# Mutating a minibinder against a sponge death domain-containing protein

Target, a death domain-containing protein from Amphimedon queenslandica: MAEGHQLNTYIRDLNTVLSNLSHFPKDKWRSFGLEAGLYEPTLSAIEANHRGDVEGCFRECVSLWLKKKDGVDKKGAPTWLRLGDILEEIGEKDLADEIRRHG

Starting minibinder, 93 residues: DKKEIEKLLKEIKNVIDEEVPDKKEFKESIEDLINEFKKGDASFMIILVDFIIDDLKEEAKENPEKKKAINKLVKLNEKLLKEYKELKKKLSQ

A model of the two together, with the target as the first chain:
Amino acid sequence: MAEGHQLNTYIRDLNTVLSNLSHFPKDKWRSFGLEAGLYEPTLSAIEANHRGDVEGCFRECVSLWLKKKDGVDKKGAPTWLRLGDILEEIGEKDLADEIRRHG
Amino acid sequence: DKKEIEKLLKEIKNVIDEEVPDKKEFKESIEDLINEFKKGDASFMIILVDFIIDDLKEEAKENPEKKKAINKLVKLNEKLLKEYKELKKKLSQ
Repeated sequence: MAEGHQLNTYIRDLNTVLSNLSHFPKDKWRSFGLEAGLYEPTLSAIEANHRGDVEGCFRECVSLWLKKKDGVDKKGAPTWLRLGDILEEIGEKDLADEIRRHG
Repeated sequence: DKKEIEKLLKEIKNVIDEEVPDKKEFKESIEDLINEFKKGDASFMIILVDFIIDDLKEEAKENPEKKKAINKLVKLNEKLLKEYKELKKKLSQ
């Protein structure tokens, strides 16, 4: 399909995305959120919610991206291809290539 | 605590089975949630339950004939979220 399969709000899709990102360096979660289009107040709330637990921070970033928080879909619908673009922009080129193969 | 969490998960499943049995995706979501509960990761459960609450609120708008049942599920999941936030807070000290 044109933009690839659009991920949605079901828990199955969140789990699928997270399982495919198991090797993502979770300490880069804030870079991920910024590139996805989340606003700084949103990222600050994520950090406060998890108290430096980078795994939790990253999972929440992915969750909010799928829910289109902050209008992240203005930068592209939440698709496998868009996820790959985000990952490439923050320096995770090999993972980006793997992720794009879902698209 | 864990006993209250188990009670809430069972109650959520019962509401789905009794009042919205045709919503296969709800049944799949509660089964996935129960499986994740068994893994014992409170931080992940908070994320999952919050995700489900947003899904349910949107579904209630799209299905006015089942709005009452879906709103029960929202309230039960909100209680579940509170329980997990309390559990995480105690573990973090």

The site combined a target loop, L7 to Y10, with a helical surface bearing the hydrophobic I11, L14, L18 and L66 and the charged R12, R59, E60 and K67. Helix 3 of the starting binder lay across it, with F44 against target L18 and R59, I47 against target R59 and E60, and F51 among target I11, L14, L66 and their neighbours. Binder helix 2 met target Y10 to R12, and binder aspartates formed salt bridges with target R12, R59 and K67.

All structures and outcomes here were computed from models of the interface, and none was measured. Each step mutated the best design so far, the incumbent, and was compared with it.

## Step 1: E28D/L48E/F51W

E28D/L48E/F51W decreased predicted affinity, and the starting design stayed. Binder L48 and F51 had both covered target I11, while E28 only grazed target R12. The variant could not be placed reliably, so its contacts were unknown. A new charge and a larger ring may have fitted the hydrophobic patch poorly.

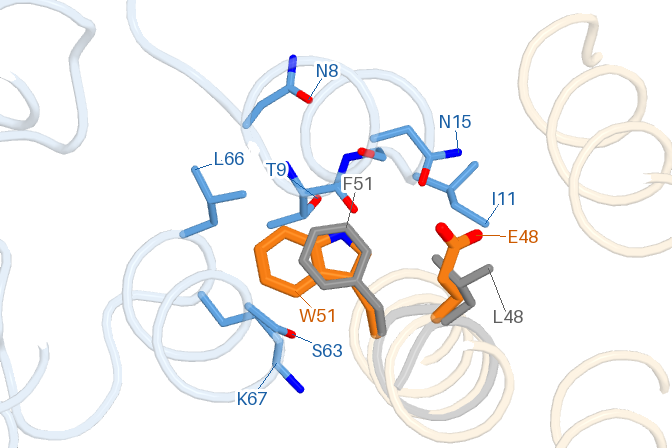
F51W and L48E, overlaid on the earlier pose near target Y10, I11, L66 and K67, with old side chains gray, new ones orange and target residues blue. Throughout, dashed lines are the polar contacts of just the one model drawn; the description keeps to bonds found in a majority of the models.

## Step 2: D32E/I47M/K88L

Predicted affinity fell with D32E/I47M/K88L, which was dropped. In the incumbent, D32 paired with target R12, I47 rested against target R59 and E60, and K88 hydrogen-bonded to the backbone of target N49. No dependable pose emerged. A leucine side chain cannot make that hydrogen bond, but any of the mutations could have been responsible.

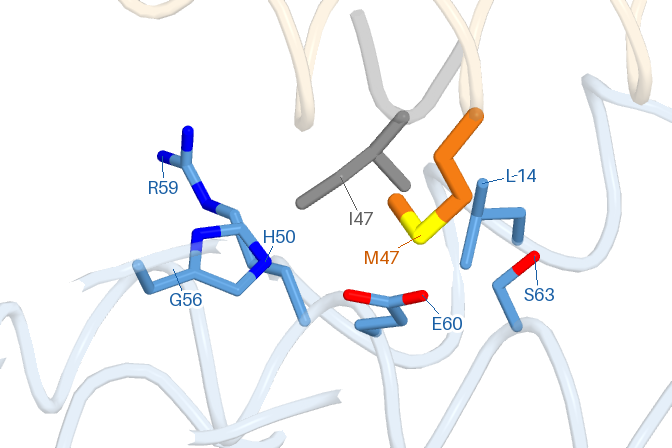
I47M beside target H50, R59, E60 and S63.

## Step 3: E25D/D55V/E59F

E25D/D55V/E59F increased predicted affinity greatly and became the incumbent. Binder D55 had hydrogen-bonded to target T9 and touched Y10, whereas valine lay against target Y10 and I11. Binder D25 still met target Y10, and position 59 made no lasting contact before or after.

Nearby, binder F26 and L56 reached target I11 as L48 left it, and F51 traded target T9 and Y10 for D13. A more hydrophobic enclosure of target I11 was a plausible explanation, although D55V was not tested alone.

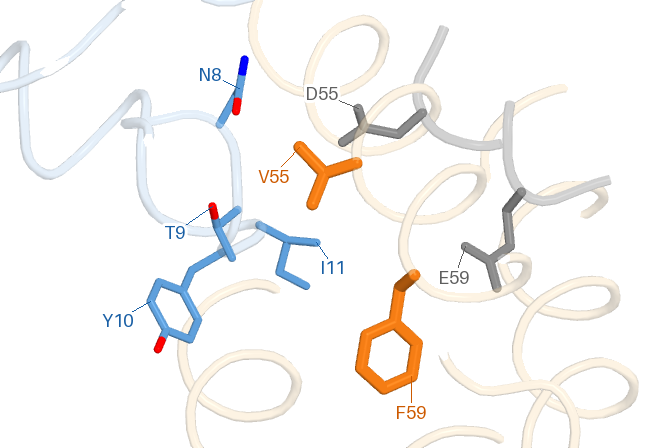
D55V and E59F, with target N8, T9, Y10 and I11.

## Step 4: D25E/F44L/L48A

With D25E/F44L/L48A, predicted affinity dropped sharply, and the incumbent stood. Binder D25 had touched target Y10, F44 target L18 and R59, and L48 target L14. The variant's placement was uncertain, but shrinking both hydrophobic side chains probably left this part of the interface underfilled.

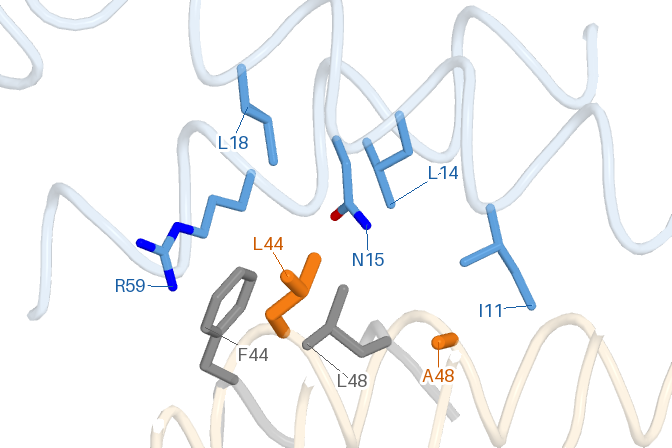
F44L and L48A near target L14, N15, L18 and R59.

## Step 5: K10E/K23I/K27R/I52Q

K10E/K23I/K27R/I52Q raised predicted affinity and was carried forward. Binder positions 10, 23 and 27 had no persistent contact with the target in either design. Q52 lay against target I11 as the isoleucine had, and binder D25 gained contact with that same residue. Position 52 evidently tolerated a polar side chain, but the contacts did not clearly explain the gain.

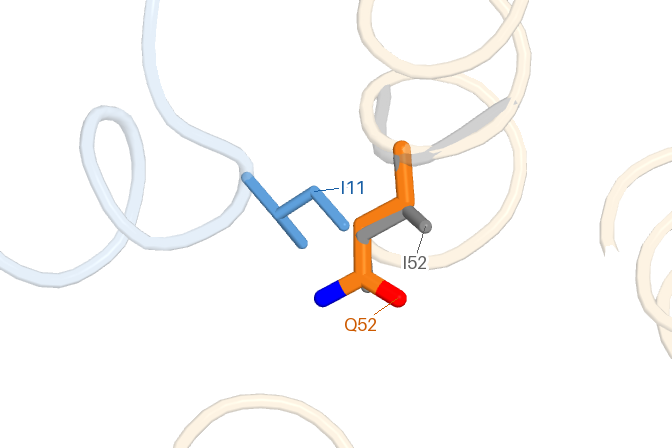
I52Q next to target I11.

## Step 6: E28N/S29D

E28N/S29D lowered predicted affinity and was not kept. Binder N28 still touched target R12 but lacked the salt bridge that E28 made in the incumbent. Binder S29 had contacted target I11, and D29 added target Y10 and hydrogen bonds to the backbone of I11 and R12.

In the incumbent, those backbone bonds belonged to binder D25, which now bonded to target Y10 instead. The aspartates may have competed for the same backbone groups, leaving little to offset the lost charge pair.

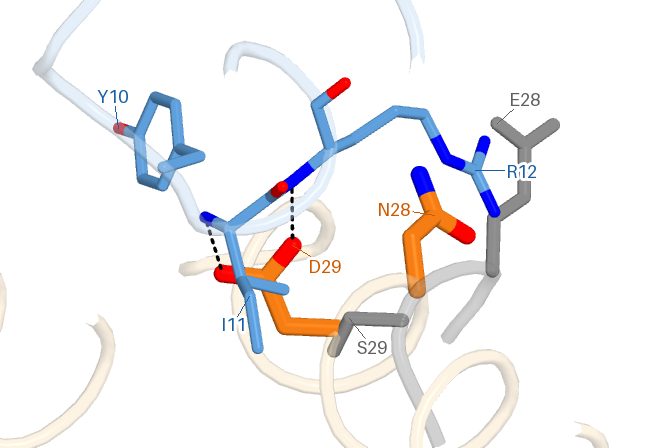
S29D and E28N beside target Y10, I11 and R12.

## Step 7: D54H/V55D

D54H/V55D brought a large decrease in predicted affinity and was discarded. Binder H54 touched target T9 and K67 but lost the aspartate's salt bridge to K67. D55 recovered its original hydrogen bond to target T9 and gave up I11, while binder D25 let go of the target backbone. Together with step 3, this suggested that nonpolar contact at position 55 was worth more than a hydrogen bond.

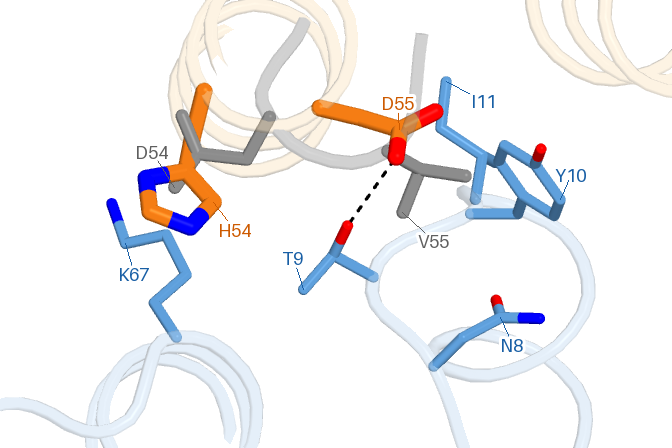
V55D and D54H with target T9, Y10, I11 and K67.

## Step 8: F44P/L48Q/V55N

After F44P/L48Q/V55N, predicted affinity was far lower, leaving the incumbent in place. The replaced side chains had contacted target L18, L14 and I11, respectively, and the model settled on no trustworthy arrangement without them. Polar amides probably suited that surface poorly, and proline may have distorted binder helix 3.

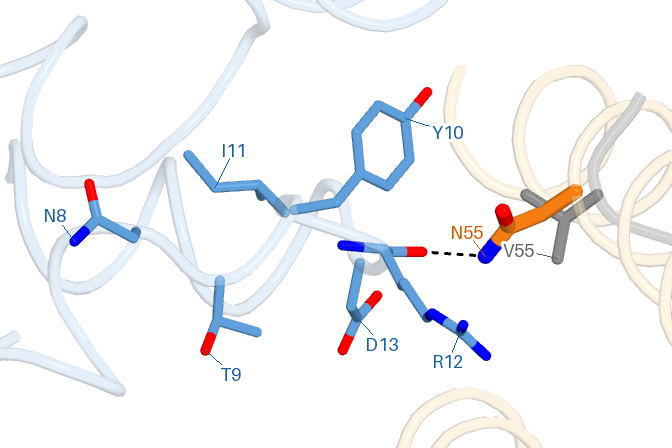
V55N beside the target segment from N8 to D13.

## Step 9: F44L/L48R

F44L/L48R cut predicted affinity steeply and was set aside. Binder L44 kept contact with target R59 but no longer reached L18. Position 48 shifted from target L14 to the polar N15, and binder V55 lost target Y10. Uncovering both target leucines was a likely cost, in line with step 4.

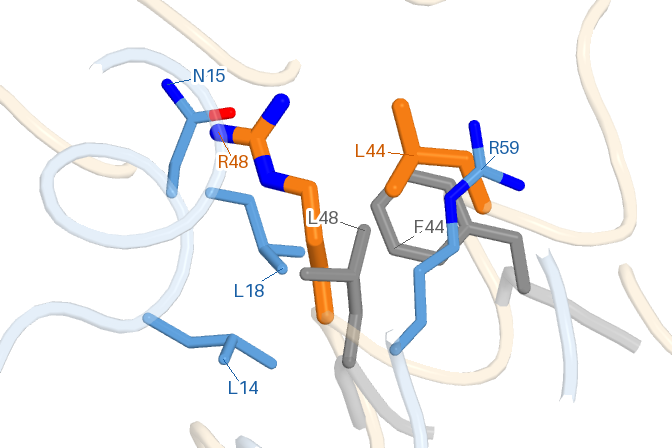
F44L and L48R facing target L14, N15, L18 and R59.

## Step 10: D25E/F44I/I47V/F51M

For D25E/F44I/I47V/F51M, the decrease in predicted affinity was large, and the incumbent remained. Binder D25 had held the backbone of target I11 and R12, while F44, I47 and F51 covered a surface including target L14, L18, R59 and L66. No reliable complex was predicted. The helix 3 replacements were all hydrophobic but smaller, which hinted that size and shape mattered too.

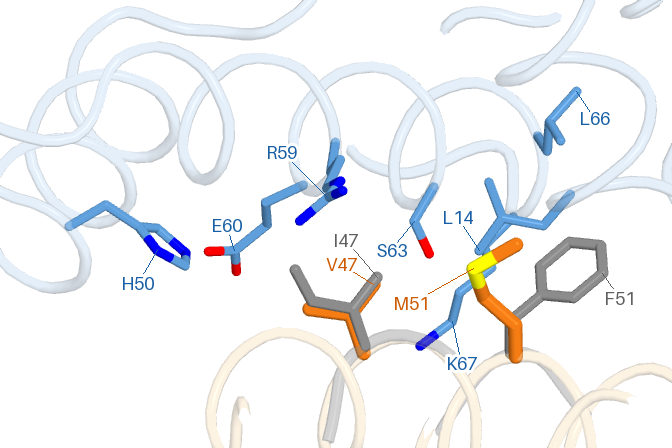
F51M and I47V, overlaid on the earlier pose near target L14, R59, E60, L66 and K67.

## Step 11: S29N/D41N/V55T/K88E

S29N/D41N/V55T/K88E strongly decreased predicted affinity and was rejected. Binder N29 kept the contact with target I11, but N41 lost the salt bridge to target R59, and E88 lost a marginal contact with target N49. T55 left target I11 and hydrogen-bonded to the backbone of T9, and binder D25 again lost its backbone bonds. Threonine is close to valine in shape, so its hydroxyl may have encouraged the same shift seen with aspartate.

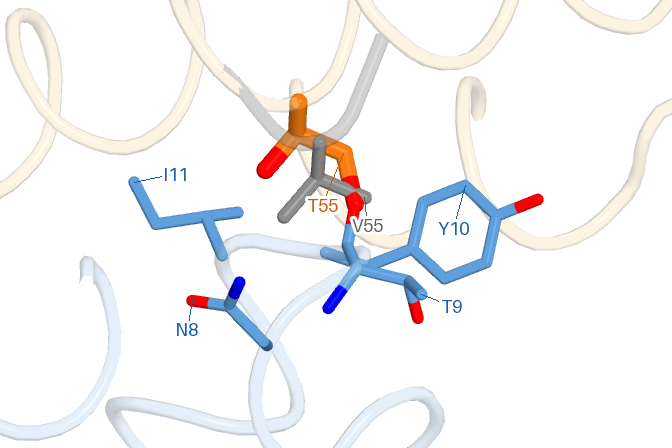
V55T alongside target N8, T9, Y10 and I11.

## Step 12: E28R/S29N/D41T/F44E

Under E28R/S29N/D41T/F44E, predicted affinity declined, so the incumbent was retained. Binder R28 only brushed the like-charged target R12, N29 came away from target I11, and T41 no longer paired with target R59. Hydrogen bonds from binder D25 to target R12 and from D32 to target N15 also disappeared. Binder E44 lost target L18 but formed its own salt bridge with R59, which perhaps cushioned the loss.

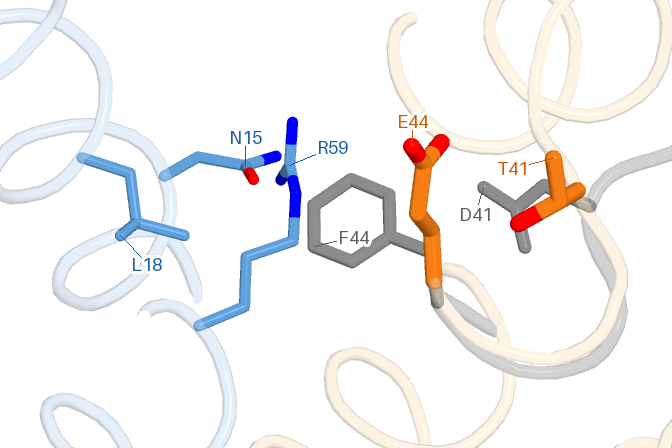
F44E and D41T near target N15, L18 and R59.

## Step 13: E28Y/S29E/F44E/I47W

E28Y/S29E/F44E/I47W reduced predicted affinity by a wide margin and went no further. It removed the binder's E28 charge opposite target R12 and its F44 ring against target L18. It also added bulk where S29 had met target I11 and I47 had met target R59 and E60. Crowding was possible, but the pose was too uncertain to show it.

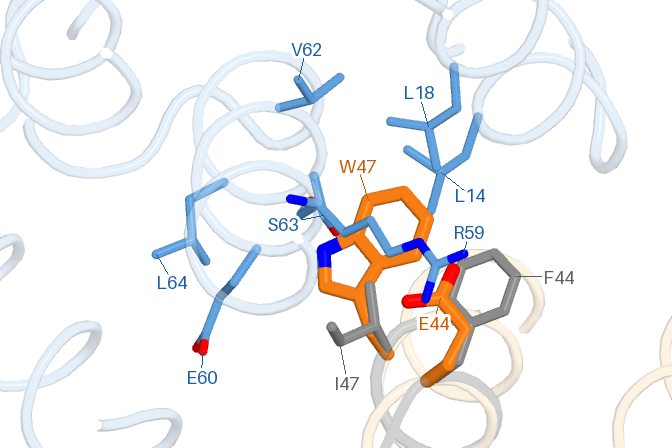
I47W and F44E, overlaid on the earlier pose near target L18, R59, E60 and S63.

## Step 14: F44Y/I47Y/D50G/D54N

F44Y/I47Y/D50G/D54N left predicted affinity much lower and the incumbent unchanged. Binder D50 and D54 had both formed salt bridges with target K67, which neither replacement could do, and glycine tends to destabilize helices. The tyrosines also brought hydroxyls and bulk to the positions facing target R59. Without a credible pose, these remained possible causes only.

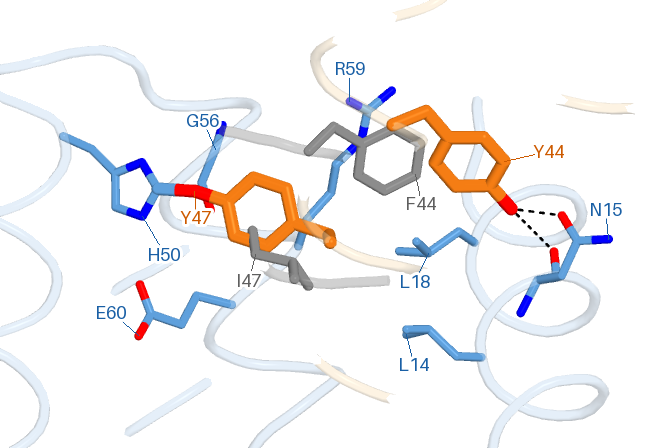
I47Y and F44Y with target L18, H50, R59 and E60.

## Step 15: D32T/F44H/K88R

D32T/F44H/K88R produced a steep fall in predicted affinity and was dropped. Binder T32 touched target I11 but lost the salt bridge to R12 and the hydrogen bond to N15. H44 stayed against target R59 and exchanged L18 for a hydrogen bond to N15, while R88, like the lysine, hardly reached the target. Binder D25 moved from the target backbone to a hydrogen bond with Y10, and binder E36 bonded to target N15. The new polar contacts apparently did not make up for those lost.

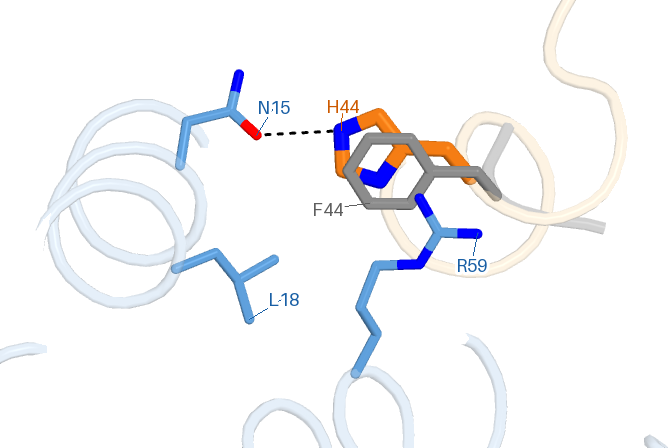
F44H beside target N15, L18 and R59.

## Step 16: K39A/E83K

K39A/E83K increased predicted affinity and became the incumbent. Neither position contacted the target consistently, before or after. Elsewhere, binder F51 exchanged target D13 for I11, and K88 regained its hydrogen bond to the backbone of target N49. Binder L48 lost target L14, and D54 lost its salt bridge to target K67. The effect was presumably indirect, and these mixed changes did not account for it.

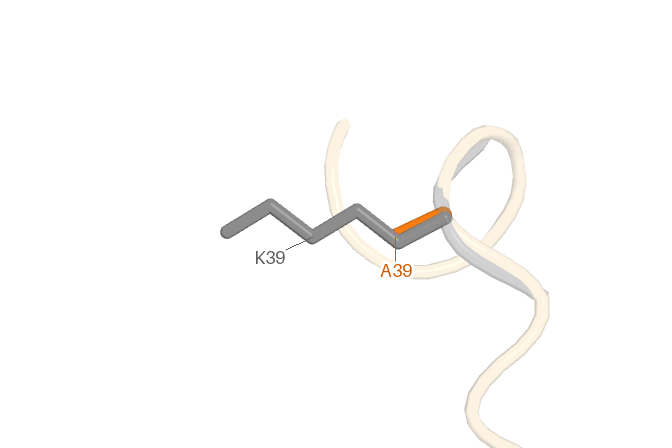
K39A, with no target residue close enough to be drawn.

## The resulting design

The best design came from step 16 and carried E25D/D55V/E59F, K10E/K23I/K27R/I52Q and K39A/E83K. Its predicted affinity was far higher than that of the starting design, and its interface was modelled with confidence.

Final sequence: DKKEIEKLLEEIKNVIDEEVPDIKDFRESIEDLINEFKAGDASFMIILVDFQIDVLKEFAKENPEKKKAINKLVKLNEKLLKKYKELKKKLSQ

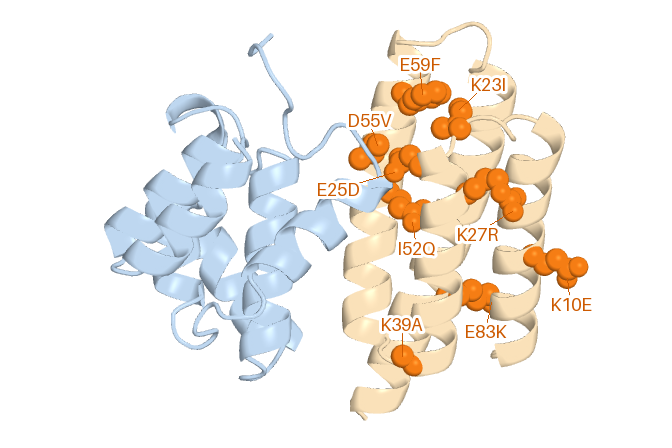
The whole final complex, with the target pale blue, the binder pale orange and the side chains that differ from the start as orange spheres.

## What this target wanted from a binder

The predictions favored enclosing target I11 with the binder's nonpolar F26, F51, V55 and L56, flanked by S29 and Q52. Along helix 3, they favored phenylalanine at 44 to reach target L18, isoleucine at 47 against target R59 and E60, and phenylalanine at 51 against target L14 and L66. Every variant that replaced F44, I47, L48 or F51 lost predicted affinity, although L48 made no steady contact in the final model.

Around this core, the favored designs set acidic side chains against the target's basic ones: binder E28 and D32 at target R12, D41 at target R59, and D50 at target K67, with D54 alongside. Binder D25 hydrogen-bonded to the backbone of target I11 and R12, and K88 to that of target N49.

The predictions disfavored polar residues at binder position 55, smaller or more polar ones at 44 and 48, removal of the acidic partners, and changes that drew D25 off the target backbone. Because mutations always came in groups, each preference was an inference from combined changes.